Substitutions in a nanobody against a Parcubacteria deaminase domain

The starting design is a 117-residue nanobody modelled against a CMP/dCMP-type deaminase domain-containing protein from the unclassified Parcubacteria group. All structures and outcomes here are computed, and experiments might show different effects on binding.

Target sequence: MNKNRTARDFVIDIASRSPCRIRVAAVLSDNHGIFSWGWNHPAPDGSGVHAEEHAISRANRRRLKGSRLTVFGARRKNEAPVTARPCKDFCLLLALKYGIAVIEYGTKSGTWIVEKLGYVRAR

Starting nanobody: QVQLQESGGGLVQAGGSLRLSCAASGSILSIEIAGWYRQAPGKQRELVAVIFKRSTVYADSVKGRFTISRDNAKNTVYLQMDSLRPEDTAVYYCNAELEGTSGEEYWGQGTQVTVSS

This is the structural model for those sequences.
């Protein structure tokens, strides 16, 4: 039986690759499925690489427009989830730059928040 | 010096089966994330299947027909392809990320799969 994992299930597994105290992972998907993923980690120069940045940098750029970015975070010590909204000063701007249409992220209570990024106005 | 070597491609009639293998060599490091991608002529490379820990992901077009698996002792990843269709015709590429690397990924050179009607 071939079970296809959702972006939410996959991003939780990917977080385990992070060596950071707060493990964060990101998955990019569209109507044809998952096409990229990433996790937070230090760069060789000691600066931090965000999970979202890592996933975006590895993605086929042509699939980014209209895509969904799914983000999950948890504490390394006990795997307790944390609220993992993409940061406004970098990752959210990067998502907007490439035309990512939807972000979704896990919360510390174990739920998910879905936000449509500014492109369609039904006001 | 890590190398990924795909094998098992070939010509098969529609409805048939093939099993692709991807063996990692040139390092004692284990495969951590592995996947299969395919590229048909004139199309972009697309993800077919990924395996990481107990998680598997399949493209909608292959779900129920293809199965990704791995043998950690042999450092090898497999793609079992059943009920093949002409639209599965493509070059299939293995992709892997090894344990202990910071996102470094390796690609095979590809193996041709041709499904005749």
């Amino acid at each position: 039986m071939n079970k296809n994992r959702t972006a939410r299930d996959f991003v939780i597994d990917i977080a385990s690759r992070s060596p950071c105290r707060i493990r964060v992972a990101a998955v990019l998907s569209d109507n044809h499925g998952i096409f990229s993923w990433g996790w937070n980690h230090p760069a060789p120069d000691g600066s931090g690489v965000h999970a979202e940045e890592h996933a975006i940098s590895r993605a086929n750029r042509r699939r980014l427009k209209g895509s969904r970015l799914t983000v999950f975070g948890a504490r390394r010590k006990n795997e307790a989830p944390v609220t993992a909204r993409p940061c406004k000063d970098f990752c959210l701007l990067l998502a907007l730059k490439y035309g990512i249409a939807v972000i979704e992220y896990g919360t510390k209570s174990g739920t998910w928040i879905v936000e449509k990024l500014g492109y369609v106005r039904a006001r | 010096q890590v190398q990924l070597q795909e094998s098992g491609g070939g010509l098969v009639q529609a409805g048939g089966s093939l099993r692709l293998s991807c063996a990692a060599s040139g390092s004692i490091l284990s495969i951590e994330i592995a996947g299969w991608y395919r590229q048909a002529p004139g199309k972009q490379r697309e993800l077919v299947a990924v395996i990481f820990k107990r998680s598997t992901v399949y493209a909608d077009s292959v779900k129920g027909r293809f199965t990704i698996s791995r043998d950690n002792a042999k450092n090898t990843v497999y793609l079992q392809m059943d009920s093949l269709r002409p639209e599965d015709t493509a070059v299939y590429y293995c992709n892997a990320e090894l344990e202990g690397t910071s996102g470094e990924e390796y690609w095979g050179q590809g193996t041709q799969v041709t499904v005749s009607s």

Numbering is sequential along each chain. The nanobody's CDR2 lies against a target helix carrying F10, D13, I14 and R17, while its I33 and V50 touch W37 on a target strand. Binder E32 and E97 form salt bridges with target R17, and E97 also pairs with target R58. Each variant is compared with the template, the best design up to that point.

What does Y58->K do in CDR2? Result: The predicted effect is negative. Tyrosine's backbone hydrogen-bonds to target N4, but the lysine variant cannot be placed reliably. Positive charge near target K3 may be unwelcome, though no contacts are available to confirm this.

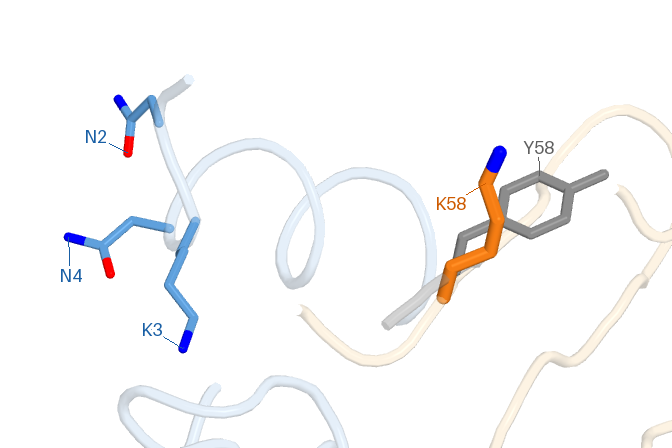
Y58->K near target N2, K3 and N4, with the old side chain gray, the new one orange and target residues blue. The close-ups each come from a single predicted structure, whose polar contacts are dashed; a bond that most other predictions lack is treated as absent in the text.

How do S102->V and G103->T fare together in CDR3? Result: The pair is expected to help and enters the template. The old residues only graze the target. Now both rest against target H41, and V102 makes backbone hydrogen bonds to target R17 and W39. Branched side chains may steady the loop, though neither earns separate credit.

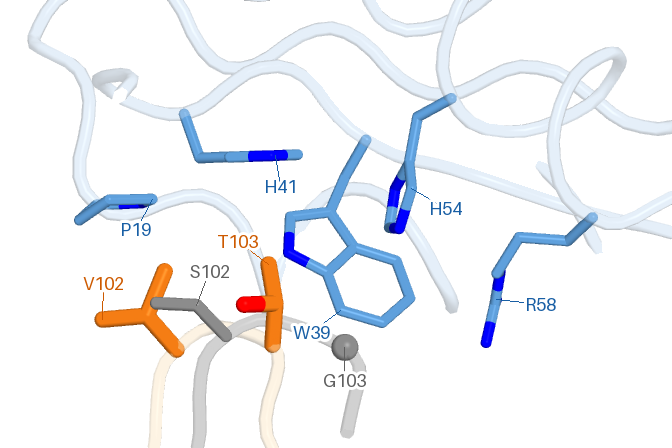
S102->V and G103->T with target P19, W39, H41, H54 and R58.

Does I33->L in CDR1 matter? Result: It is predicted to strengthen binding and is kept. In the current template, isoleucine touches target W37; leucine also reaches target I14. Branching farther from the backbone probably suits this hydrophobic patch.

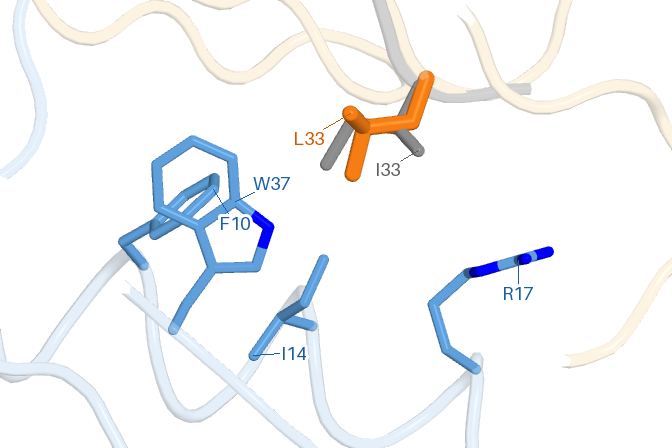
I33->L among target F10, I14, R17 and W37.

What about S55->E with T56->I in CDR2? Result: The calculation strongly disfavors them. Serine hydrogen-bonds to target R5 and D13, and threonine to the backbone of target K3 and R5. Glutamate instead brings a larger, negative side chain beside target D9 and D13, while isoleucine finds no lasting partner. Crowding, repulsion and lost hydrogen bonds could all contribute.

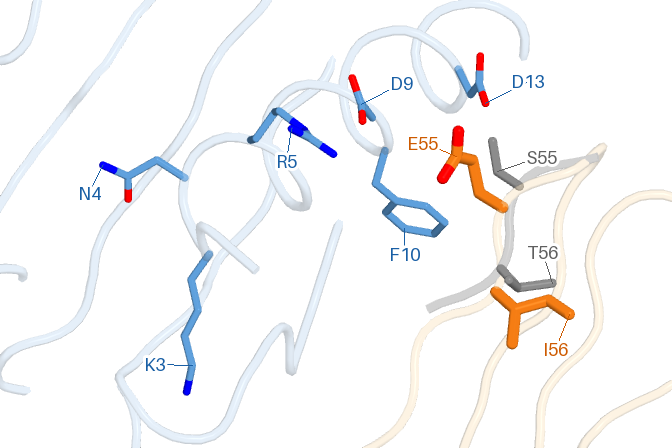
S55->E and T56->I near target K3, R5, D9, F10 and D13.

What follows from V50->A in CDR2? Result: The calculation favors it, and it joins the template. Alanine touches target W37 just as valine does, and binder L33 now reaches target W39. The smaller side chain may let the surfaces settle closer.

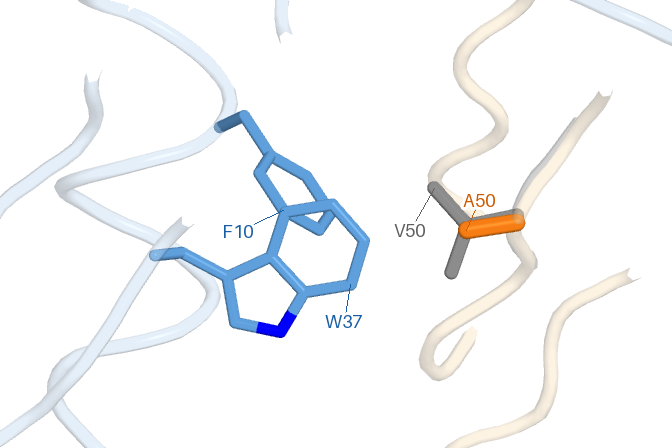
V50->A beside target F10 and W37.

How does Y58->H in CDR2 compare? Result: The predicted effect is about neutral, so tyrosine stays. Histidine keeps the backbone hydrogen bond to target N4 but loses tyrosine's packing against target N2 and N4. That packing seems dispensable, and a largely uncharged ring appears better tolerated than lysine.

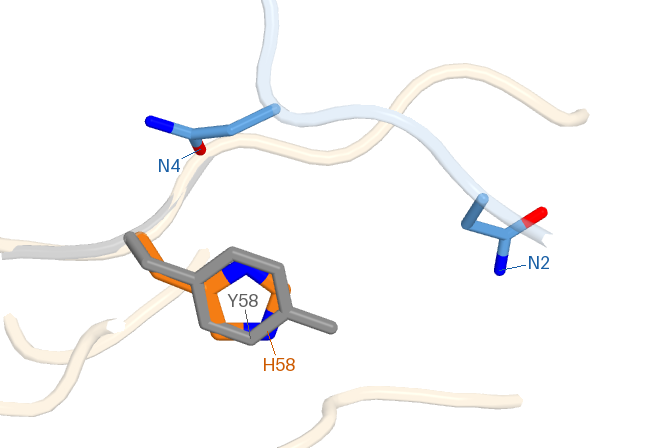
Y58->H beside target N2 and N4.

What happens with T101->L in CDR3? Result: It is expected to hurt. Threonine's backbone hydrogen-bonds to target R17, whereas leucine only brushes that arginine. A small polar residue may hold the loop in a better shape for this bond.

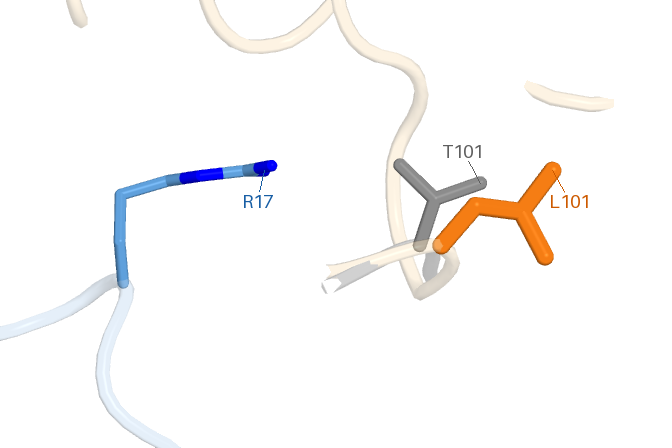
T101->L beside target R17.

And F52->A with K53->R in CDR2? Result: The predicted effect is positive, and both are carried forward. Phenylalanine lies against target D13, I14 and R17; alanine sits against target F10 and D13. Position 53 trades a hydrogen bond to target S16 for a backbone bond to D13, which binder R54 also gains. Binder L33 reaches target F10, although S55 and T56 lose bonds to target R5 and K3. The loop seems to reseat around D13, but the two substitutions' shares are unknown.

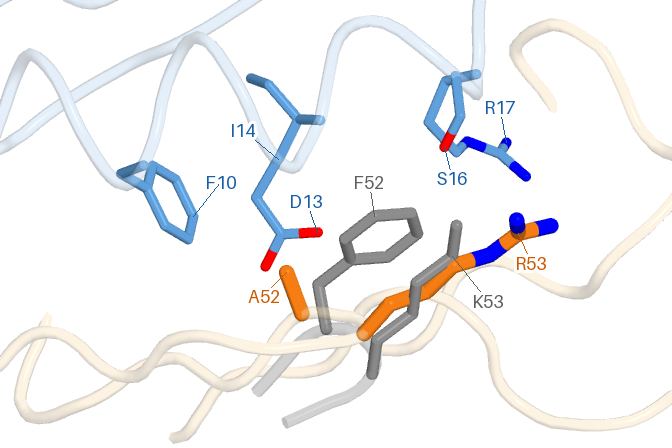
F52->A and K53->R along target F10, D13, I14, S16 and R17.

Does the charge reversal E104->R in CDR3 register? Result: Predicted binding is essentially unchanged, and glutamate stays. It only skims target R17, and arginine has no persistent contact, so this position probably lies outside the working interface.

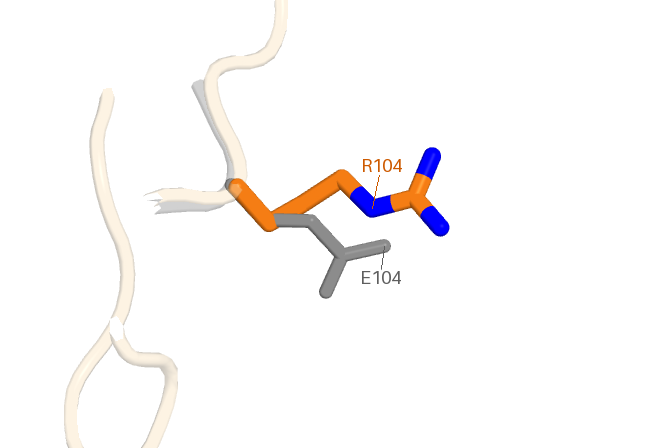
E104->R, with no target residue close enough to be drawn.

What does A50->Y do in CDR2? Result: It is predicted to weaken binding greatly. Tyrosine still touches target W37, but binder L33 loses target F10 and W39 while gaining R17, and binder A52 loses F10. The ring probably props the surfaces apart, consistent with alanine outdoing valine.

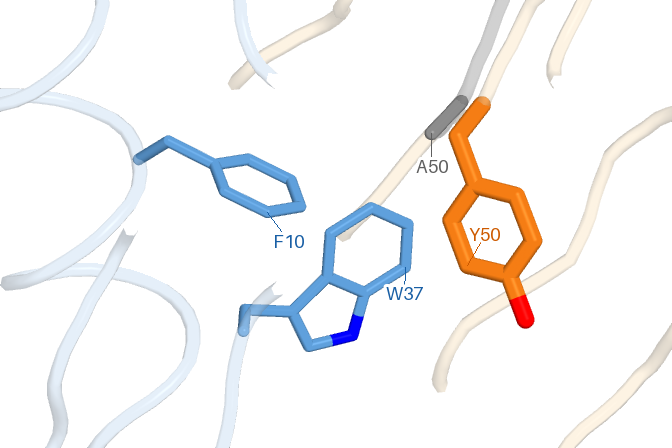
A50->Y beside target F10 and W37.

How does S55->K fare in CDR2? Result: The predicted effect is strongly negative. Lysine lies against target D9 and D13 and keeps the backbone bond to D13, but serine's side-chain hydrogen bond is gone. Binder L33 also loses target F10, and T101 its bond to target R17. Even beside acidic residues, small size and a hydroxyl seem to matter more than complementary charge.

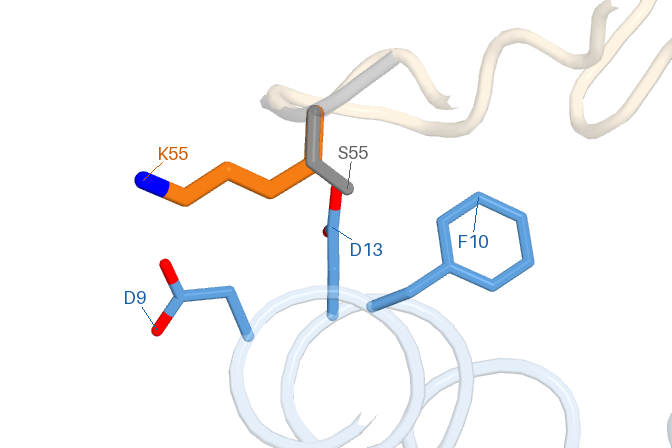
S55->K beside target D9, F10 and D13.

What of E32->D in CDR1 with V102->I in CDR3? Result: Together they are favored by the calculation and become part of the template. Aspartate keeps the salt bridge to target R17 but gives up glutamate's packing there and its hydrogen bond to target S16. Isoleucine retains valine's backbone bonds and its contacts with target P19 and H41. These contacts do not explain the gain.

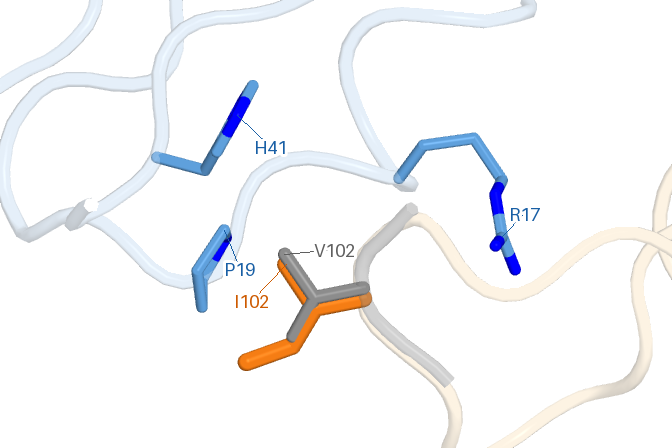
V102->I with target R17, P19 and H41.

What comes of S55->Y in CDR2 with L98->R in CDR3? Result: The pair is expected to hurt badly. Tyrosine meets target D9 and D13 without serine's side-chain hydrogen bond, and arginine loses leucine's backbone bond to target R17. Binder E97 gains hydrogen bonds but loses its salt bridge to R17, and binder R54 loses its bridge to D13. Bulk at 55 is again suspect, though either substitution could be responsible.

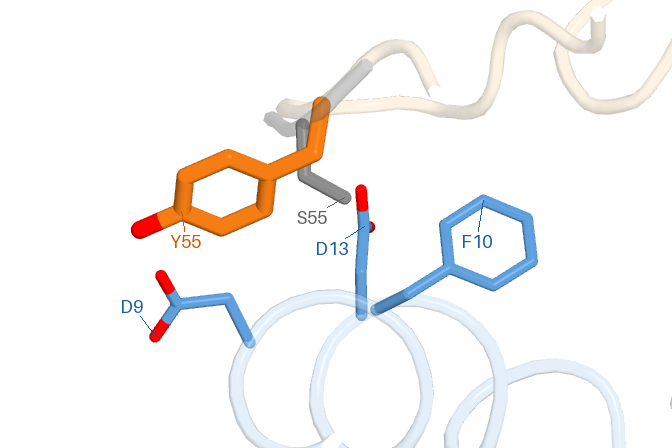
S55->Y beside target D9, F10 and D13.

How about R54->E in CDR2 with L98->Y in CDR3? Result: The calculation disfavors this variant by a wide margin. Glutamate keeps the backbone bond to target D13 but cannot form arginine's salt bridge with it. Backbone bonds from binder positions 98 and 102 to target R17 also disappear. Both losses plausibly matter.

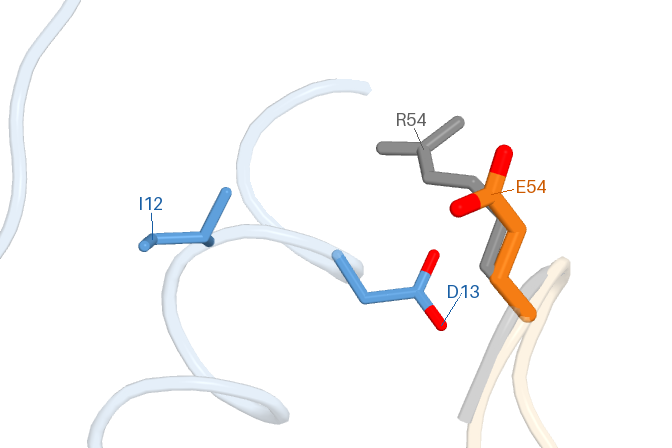
R54->E near target I12 and D13.

What if A50->V and A52->F restore the starting residues in CDR2? Result: Binding is predicted to weaken sharply. Valine still touches target W37, and phenylalanine exchanges target F10 for I14 and R17. Binder R53 shifts from target D13 to S16, and L33 loses target F10 and W39. The added bulk apparently undoes the closer seating.

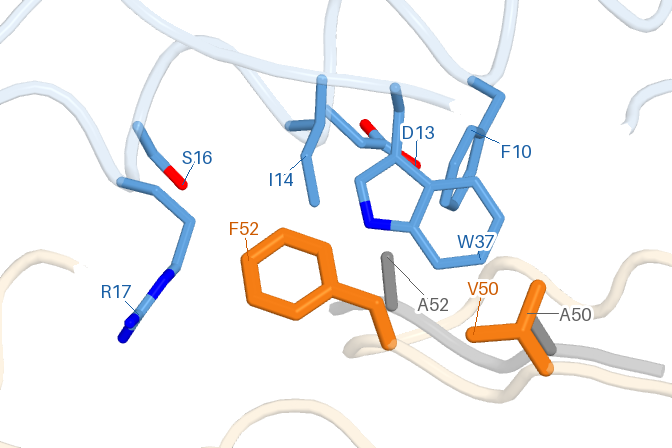
A50->V and A52->F with target F10, D13, I14, S16, R17 and W37.

What do L33->R in CDR1 and E97->H in CDR3 do? Result: Their predicted effect is severely negative. In the template, leucine nestles among target F10, I14, W37 and W39, and glutamate bridges to target R17 and R58. The variant has no dependable placement, so any reason is tentative: it puts charge into a hydrophobic patch and removes the acid paired with those arginines.

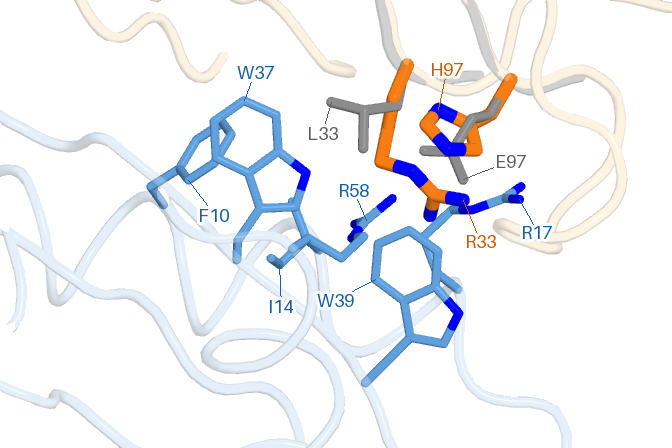
L33->R and E97->H laid onto the template's pose, with target F10, I14, R17, W37, W39 and R58.

The best design overall carries E32->D, I33->L, V50->A, F52->A, K53->R, S102->V followed by V102->I, and G103->T. The calculation strongly favors it over the start and models its interface with confidence.

Final nanobody: QVQLQESGGGLVQAGGSLRLSCAASGSILSIDLAGWYRQAPGKQRELVAAIARRSTVYADSVKGRFTISRDNAKNTVYLQMDSLRPEDTAVYYCNAELEGTITEEYWGQGTQVTVSS

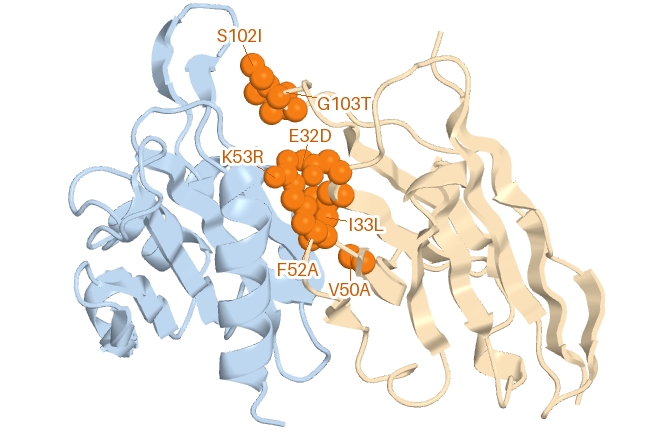
The whole final complex, target pale blue and binder pale orange, with side chains that differ from the start as orange spheres.

What, then, does this target want? The predictions favor leucine at binder position 33 against the target's F10, I14, W37 and W39, with small residues at 50 and 52 that seem to let it settle there. Around target D13, they favor serine at 55 and backbone hydrogen bonds from 53 to 55, with arginine at 54 supplying a salt bridge. The best design meets target R17 with acids at 32 and 97 and backbone bonds from L98, T101 and I102, while its branched residues at 102 and 103 cover target H41.

The predictions argue against bulk at binder positions 50 and 55, lysine at 58 and leucine at 101. Large residues at 52, positive charge at 33, acid at 54, and replacing E97 or L98 also look risky, though these appear only in paired substitutions.